The target is Killer protein from an Acidobacteriota bacterium.

Target sequence: MGNDSSFKHKGLRGFFETNSKRGIPPELSTRLRDRLDVIDAASTLEDIALPHFGLHELKGRRAGTWAVKVNKNWRLTFIFADGDASDVDFEDYH

Starting binder sequence: SLEEVLEALVELPAEKLNLDPEEFEIIRRLGLMALPAMKEAASSSPSSSSSARSRLIRALRALRKVLARKAERNAEEEEEEEEEEGGRRRR

Predicted complex (target, then binder):
Amino acid sequence: MGNDSSFKHKGLRGFFETNSKRGIPPELSTRLRDRLDVIDAASTLEDIALPHFGLHELKGRRAGTWAVKVNKNWRLTFIFADGDASDVDFEDYH
Amino acid sequence: SLEEVLEALVELPAEKLNLDPEEFEIIRRLGLMALPAMKEAASSSPSSSSSARSRLIRALRALRKVLARKAERNAEEEEEEEEEEGGRRRR
């Protein structure tokens, strides 16, 4: 998660790198920061598999992408390989 | 010592910390990342110690951020409770 290609969501990169909340729902900033910090620190997917995170792999054309729940409406998605998360994005469920 | 603090952190049950279960699990998970890395960083192997120190630094940085955000939120909740009590005299 340490370079420009590690994030798909532009507001999320600034939030993780500089603590800028531009483009981040303010009510979710703590949950987002906590989840990003866990994902950044993780060596394996088991490190991210906390009960409330709902860690799961997406299906179909998005197979290989993992998701962590932020709240009932929003999730973080990412590719995880060799202890590194990439393509980190922040999505509305619908 | 830092190791003793981390060992206590990962061993405490959630009810003794008076934390929201989600917050507790995050803090505990970060401690469980940090504690093995600290023990490995103390090994005599230079190459193993270097990798472990990097993992330790990341886990401790994350833990500090989570704890700081929790302390900030607790202070805000105390302020809200004081405002509600002060303004709720007969409501």
């Amino acid at each position: 998660m340490g370079n420009d290609s590690s994030f798909k969501h532009k507001g999320l990169r600034g939030f993780f790198e500089t603590n800028s909340k531009r483009g981040i729902p303010p009510e979710l900033s703590t949950r987002l920061r906590d989840r990003l910090d866990v994902i950044d620190a993780a060596s394996t997917l088991e490190d991210i598999a906390l009960p409330h995170f709902g860690l799961h792999e997406l299906k179909g054309r998005r197979a290989g992408t993992w998701a962590v729940k932020v709240n009932k409406n929003w999730r973080l998605t990412f590719i995880f390989a060799d202890g590194d998360a990439s393509d980190v994005d922040f999505e509305d469920y619908h | 010592s830092l190791e003793e603090v981390l060992e206590a952190l990962v061993e405490l049950p959630a009810e003794k910390l008076n934390l929201d279960p989600e917050e507790f699990e995050i803090i505990r998970r970060l401690g469980l990342m940090a504690l093995p890395a600290m023990k490995e960083a103390a090994s005599s192997s230079p190459s193993s110690s270097s990798s472990a120190r990097s993992r330790l630094i990341r886990a401790l940085r994350a833990l500090r951020k989570v704890l700081a955000r929790k302390a900030e939120r607790n202070a805000e909740e105390e302020e809200e409770e004081e405002e509600e009590e002060g303004g709720r005299r007969r409501r």

Every structure and every effect on binding described here comes from computation, not from laboratory measurement.

## Design 1: positions 29 and 30

The first design swaps R to L at position 29 and L to M at position 30, in binder helix 2. R29 rests against target D47 and L50, and L30 against target V38. Consider this pair, which is predicted to worsen binding greatly. No reliable bound arrangement emerges, so neither swap can be singled out. The starting binder remains the incumbent, the best design so far.

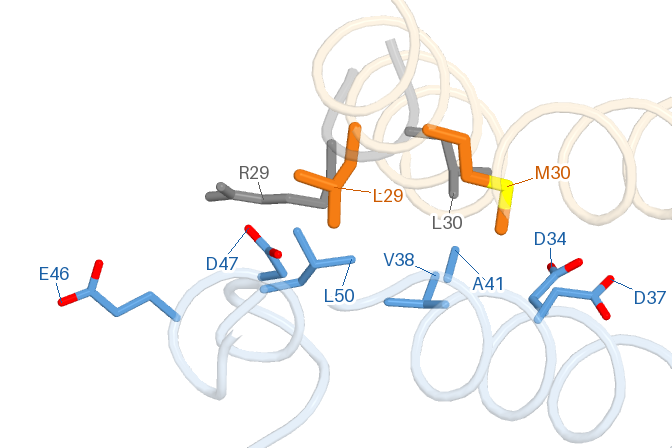
R to L at position 29 and L to M at position 30 near target V38, D47 and L50, with old side chains gray, new ones orange and target residues blue. Each close-up shows one of several predicted models, with close polar atoms joined by dashes; only those that persist from model to model count as bonds in the text.

## Design 2: positions 22 and 58

The swaps are E to H at position 22 and R to N at position 58. E22, in helix 2, forms a salt bridge with target R35 and touches target H52; R58, in helix 3, grazes target D40 and A41. Provided both are present, the binder's predicted hold loosens sharply. Its placement becomes uncertain, possibly because histidine cannot replace the negative charge facing target R35, though position 58 may contribute.

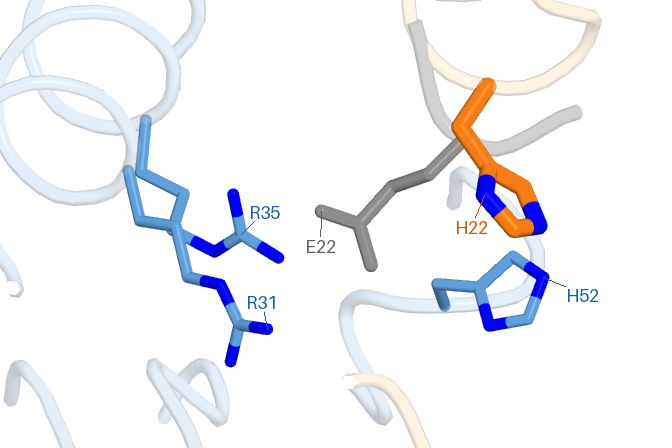
E to H at position 22, beside target R31, R35 and H52.

## Design 3: position 10

V to I at position 10 alters a helix 1 residue with no stable target contact. In the event of this swap, predicted affinity stays about level. Isoleucine also makes no lasting contact, and the incumbent is kept.

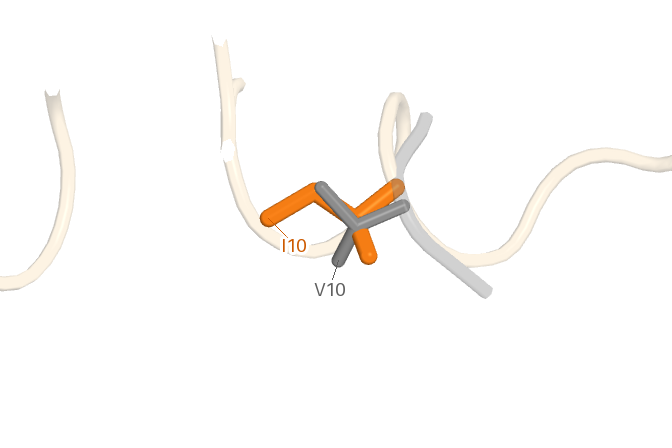
V to I at position 10, with no target residue close enough to draw.

## Design 4: position 26

I to V at position 26 shortens a helix 2 side chain lying against target D34, L50 and F53. If this swap is made, modelled binding is essentially unchanged. Valine keeps target D34 and F53 but no longer reaches L50, suggesting that this last contact is dispensable. The incumbent retains I26.

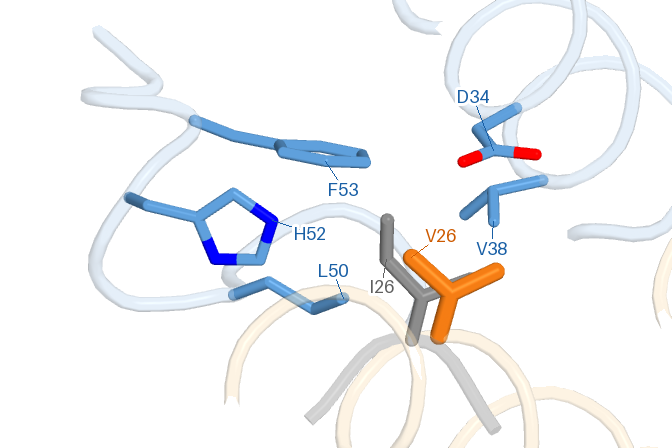
I to V at position 26, among target D34, V38, L50 and F53.

## Design 5: position 59

A59, in helix 3, lightly brushes target A41. Consider A to G at position 59, which is predicted to worsen binding. The faint contact persists, while binder E23 now sits near the like-charged target D34. That repulsion, or glycine's tendency to destabilize helices, may explain the decline.

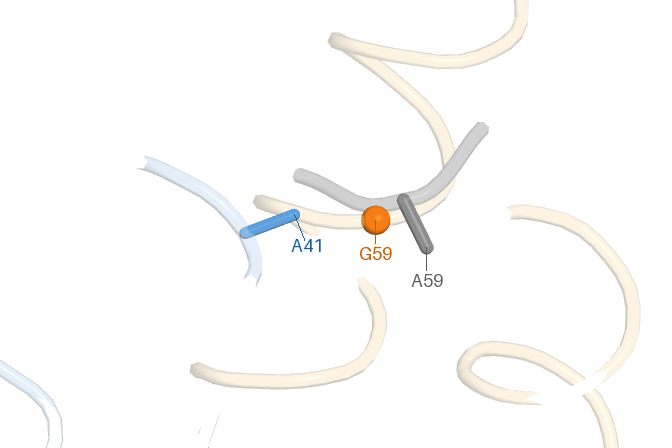
A to G at position 59, beside target A41.

## Design 6: positions 30 and 55

This design combines L to Y at position 30 with R to Q at position 55. L30 contacts target V38, and R55, in helix 3, only skims target S43. Provided both swaps are present, the modelled hold weakens greatly. No dependable complex is obtained. Tyrosine may be too bulky beside target V38, but its effect is not isolated.

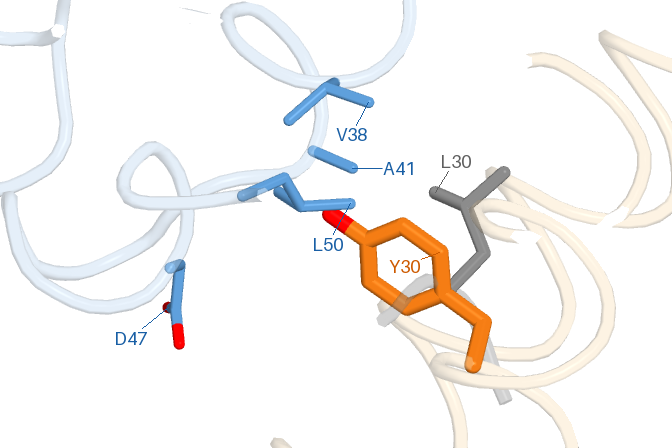
L to Y at position 30, near target V38, A41, D47 and L50.

## Design 7: positions 22 and 25

E to Y at position 22 accompanies E to R at position 25. E22 pairs with target R35, while E25 lies at the edge of target L50, P51 and H52. In the event of both swaps, predicted affinity decreases. The binding mode is unresolved; making helix 2 more positive near target R35 is a plausible cause.

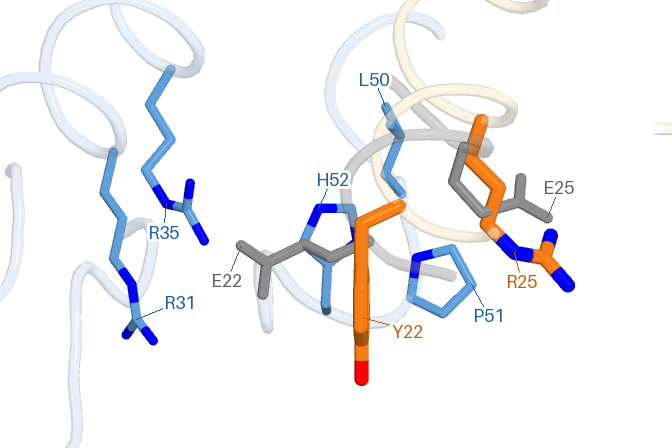
E to Y at position 22 and E to R at position 25, near target R31, R35, L50, P51 and H52.

## Design 8: positions 22 and 30

E to Y at position 22 now joins L to M at position 30, replacing the partners of target R35 and V38, respectively. If these swaps are made, computed binding goes down. The model finds no convincing placement. Losing the acid at position 22 may again matter, although methionine could share responsibility.

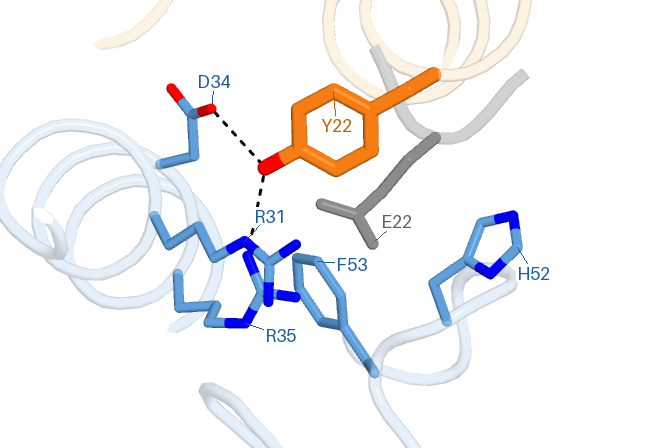
E to Y at position 22, near target R31, R35, H52 and F53.

## Design 9: positions 55 and 69

The swaps are R to Y at position 55 and R to L at position 69, both in helix 3. R55 grazes target S43. R69 forms salt bridges with target D34 and D37 and lies against target T30 and the like-charged R33. Consider this combination, which is expected to weaken binding. The new contacts are uncertain, but leucine cannot form salt bridges, which may account for the loss.

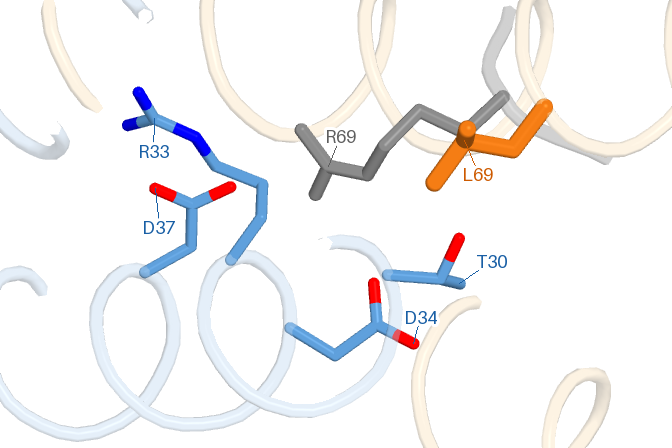
R to L at position 69, near target T30, R33, D34 and D37.

## Design 10: positions 30 and 69

L to E at position 30 and R to E at position 69 replace the residues facing target V38 and target D34 and D37, respectively. Provided both are present, the predicted hold loosens severely. No trustworthy arrangement results. A charge beside nonpolar valine and an acid facing aspartates could each be costly.

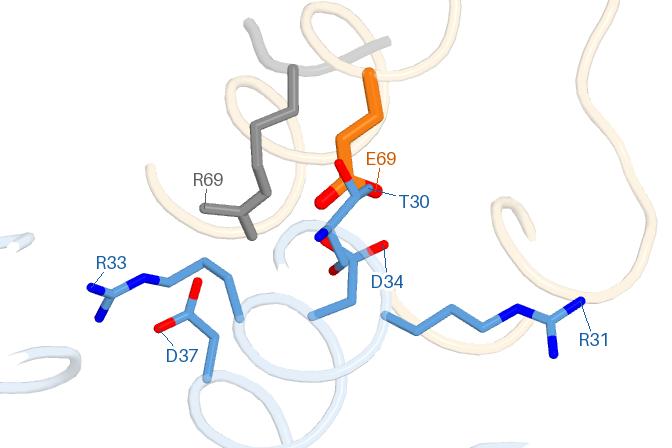
R to E at position 69, laid onto the earlier design's pose, near target R33, D34 and D37.

## Design 11: position 54

S to Y at position 54 changes a helix 3 residue without persistent target contact. In the event of this swap, predicted affinity increases, and the design becomes the incumbent. Tyrosine makes no stable contact either, but binder K65 now rests on target D37 and is no longer close to the like-charged target R33. The benefit may therefore be indirect.

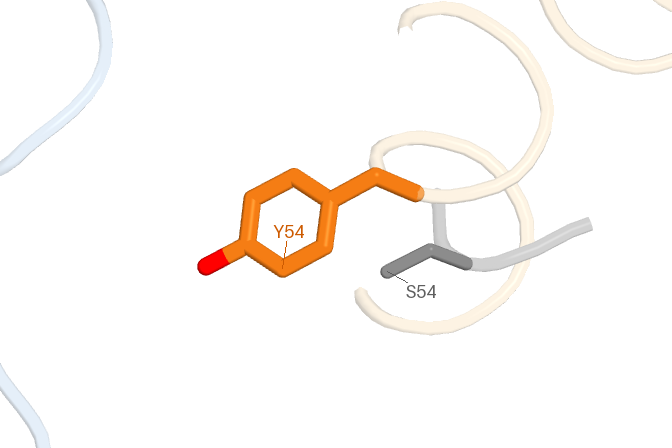
S to Y at position 54, with no target residue within drawing range.

## Design 12: positions 22 and 58

The swaps are E to D at position 22 and R to K at position 58. E22 contacts target R35 and H52; in the current incumbent, R58 hydrogen-bonds to the backbone of target D40 and G83. If both swaps are made, modelled binding goes up, and both are carried forward.

D22 keeps the salt bridge to target R35 but leaves H52. K58 lies against target A41 and hydrogen-bonds to the backbone of target A42. Binder I26 also gains target V38, and binder V66 gains target D34. Shorter side chains with the same charges may let the helices seat more closely, though neither swap is tested alone.

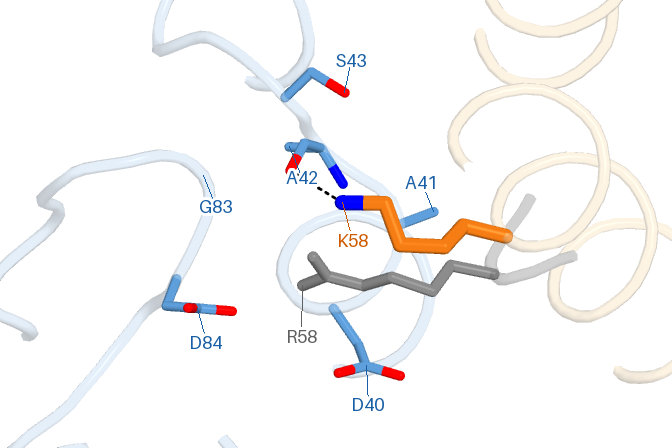
R to K at position 58, near target D40, A41, A42 and G83.

## Design 13: positions 22 and 69

D22 bridges to target R35, and R69 to target D34 and D37. Consider D to E at position 22 with R to L at position 69, which is predicted to worsen binding greatly. E22 pairs with target R31 and R35 and touches H52, but L69 retains only target R33. Binder I26 loses target V38, and binder K58 shifts from target A42 to D40. A new salt bridge from binder K65 to target D37 apparently cannot compensate for these losses.

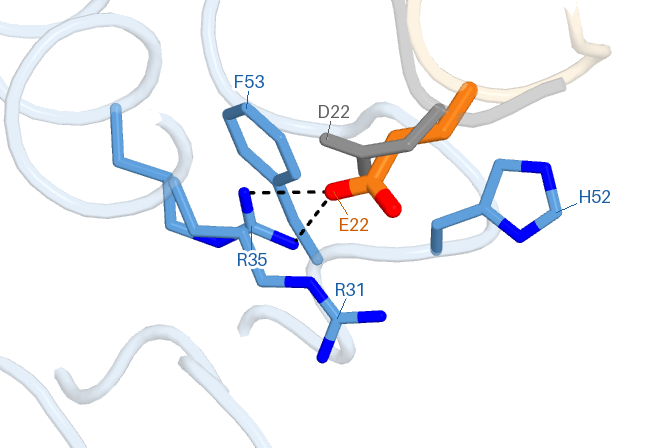
D to E at position 22, near target R31, R35, H52 and F53.

## Design 14: positions 21 and 81

P to A at position 21, in helix 2, accompanies E to R at position 81, in helix 3. Neither old residue consistently touches the target. Provided both swaps are present, the predicted hold tightens, and this design becomes the incumbent. Neither new residue engages the target, although binder V66 gains target D37. The contacts do not explain which swap helps.

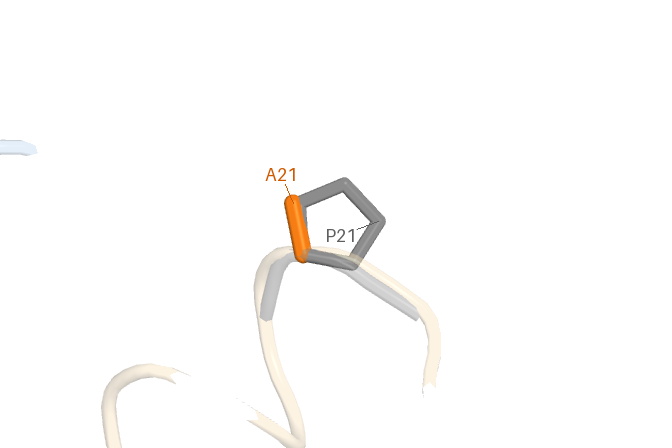
P to A at position 21, with no target residue near enough to show.

## Design 15: positions 55 and 66

The swaps are R to A at position 55 and V to F at position 66. R55 now rests on target S43, and V66, in helix 3, on target D34 and D37. In the event of both swaps, predicted affinity falls steeply. A55 scarcely reaches target S43, and F66 keeps only target D34. Binder D22, I26 and A62 lose target R31, V38 and D37, respectively. The large ring may pry the helices off the target, though the shortened position 55 could also contribute.

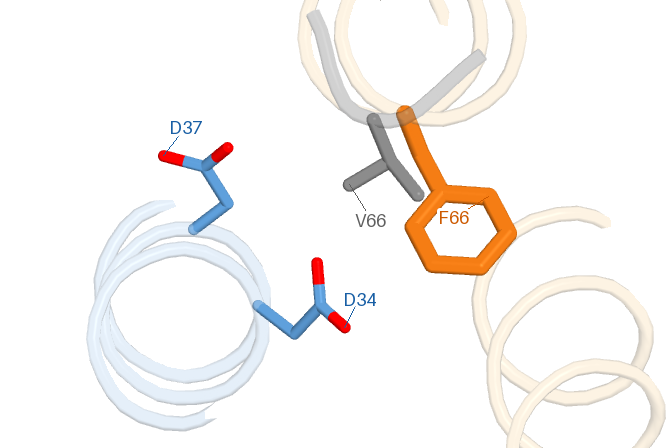
V to F at position 66, beside target D34 and D37.

## Design 16: position 69

R to L at position 69 is now tested alone, replacing the arginine that touches target R33 and bridges to target D34 and D37. If this swap is made, computed binding drops sharply. The binder has no well-defined placement. This isolates R69 as important, most likely through its pairing with the aspartates.

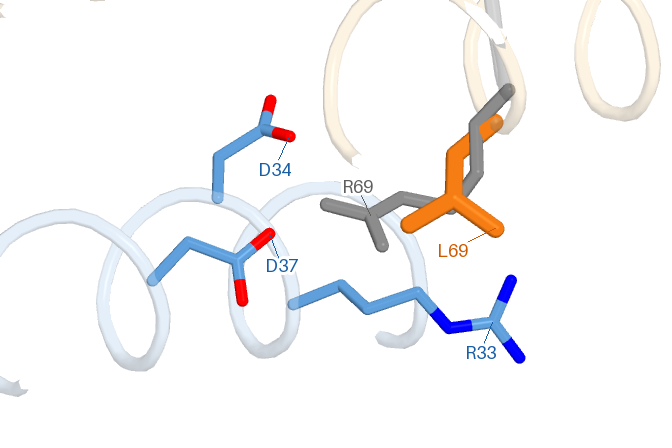
R to L at position 69, near target R33, D34 and D37.

## Design 17: position 50

S50, in binder helix 3, has no lasting target contact. Consider S to A at position 50, which is predicted to leave binding about the same. Alanine likewise stays out of the interface, and the incumbent keeps serine.

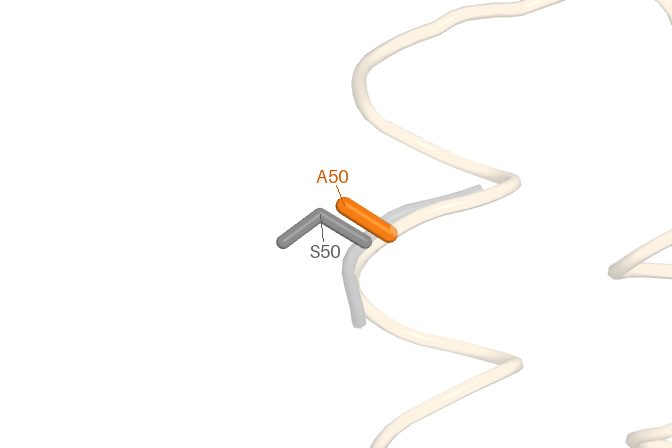
S to A at position 50, with no target residue close enough to appear.

## Design 18: positions 22 and 69

D to E at position 22 is paired with R to K at position 69. In the incumbent, D22 bridges to target R31 and R35 and hydrogen-bonds to target H52, while R69 bridges to target D34 and D37. Provided both swaps are present, the predicted hold loosens greatly.

E22 loses the R31 bridge and the hydrogen bond. K69 pairs with neither aspartate, lying instead against target T30 and near the like-charged R33. Binder I26 loses target V38, and binder K58 moves from target A42 to D40. Both swaps preserve charge, so side-chain length and shape probably matter too.

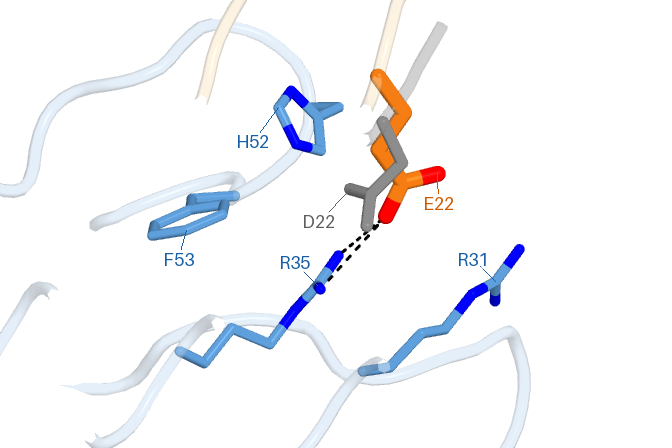
D to E at position 22, beside target R31, R35, H52 and F53.

## What the predictions favor

Design 14 is the best overall, with a confidently modelled interface and much better predicted binding than the start. It carries P to A at position 21, E to D at position 22, S to Y at position 54, R to K at position 58 and E to R at position 81.

Final binder sequence: SLEEVLEALVELPAEKLNLDADEFEIIRRLGLMALPAMKEAASSSPSSSSSARYRLIKALRALRKVLARKAERNAEEEEEREEEEGGRRRR

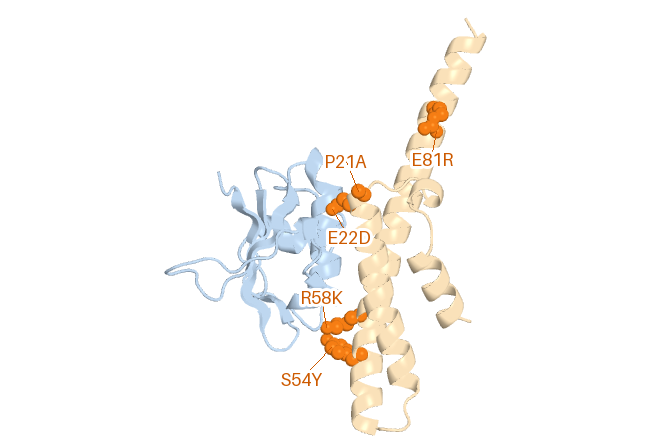
The final complex, with the target pale blue, the binder pale orange and side chains that differ from the start as orange spheres.

The predictions favor complementary charges around a compact nonpolar center. Binder position 69 calls for arginine, facing target D34 and D37. Position 22 suits an acid facing target R31, R35 and H52, with aspartate in the best design. Between them, binder I26, L30 and M33 cover target V38, F53 and A41, and valine is tolerated at position 26. The small binder residues A62 and V66 fit against target D37. Binder R29, R55 and K58 supply long side chains that reach target D47, S43 and the A42 backbone, respectively.

The predictions argue against leucine at position 69 and glycine at position 59. With less certainty, because these swaps only appear in pairs, they also disfavor lysine or glutamate at position 69, removing the acid at position 22, replacing L30 and placing a bulky ring at position 66.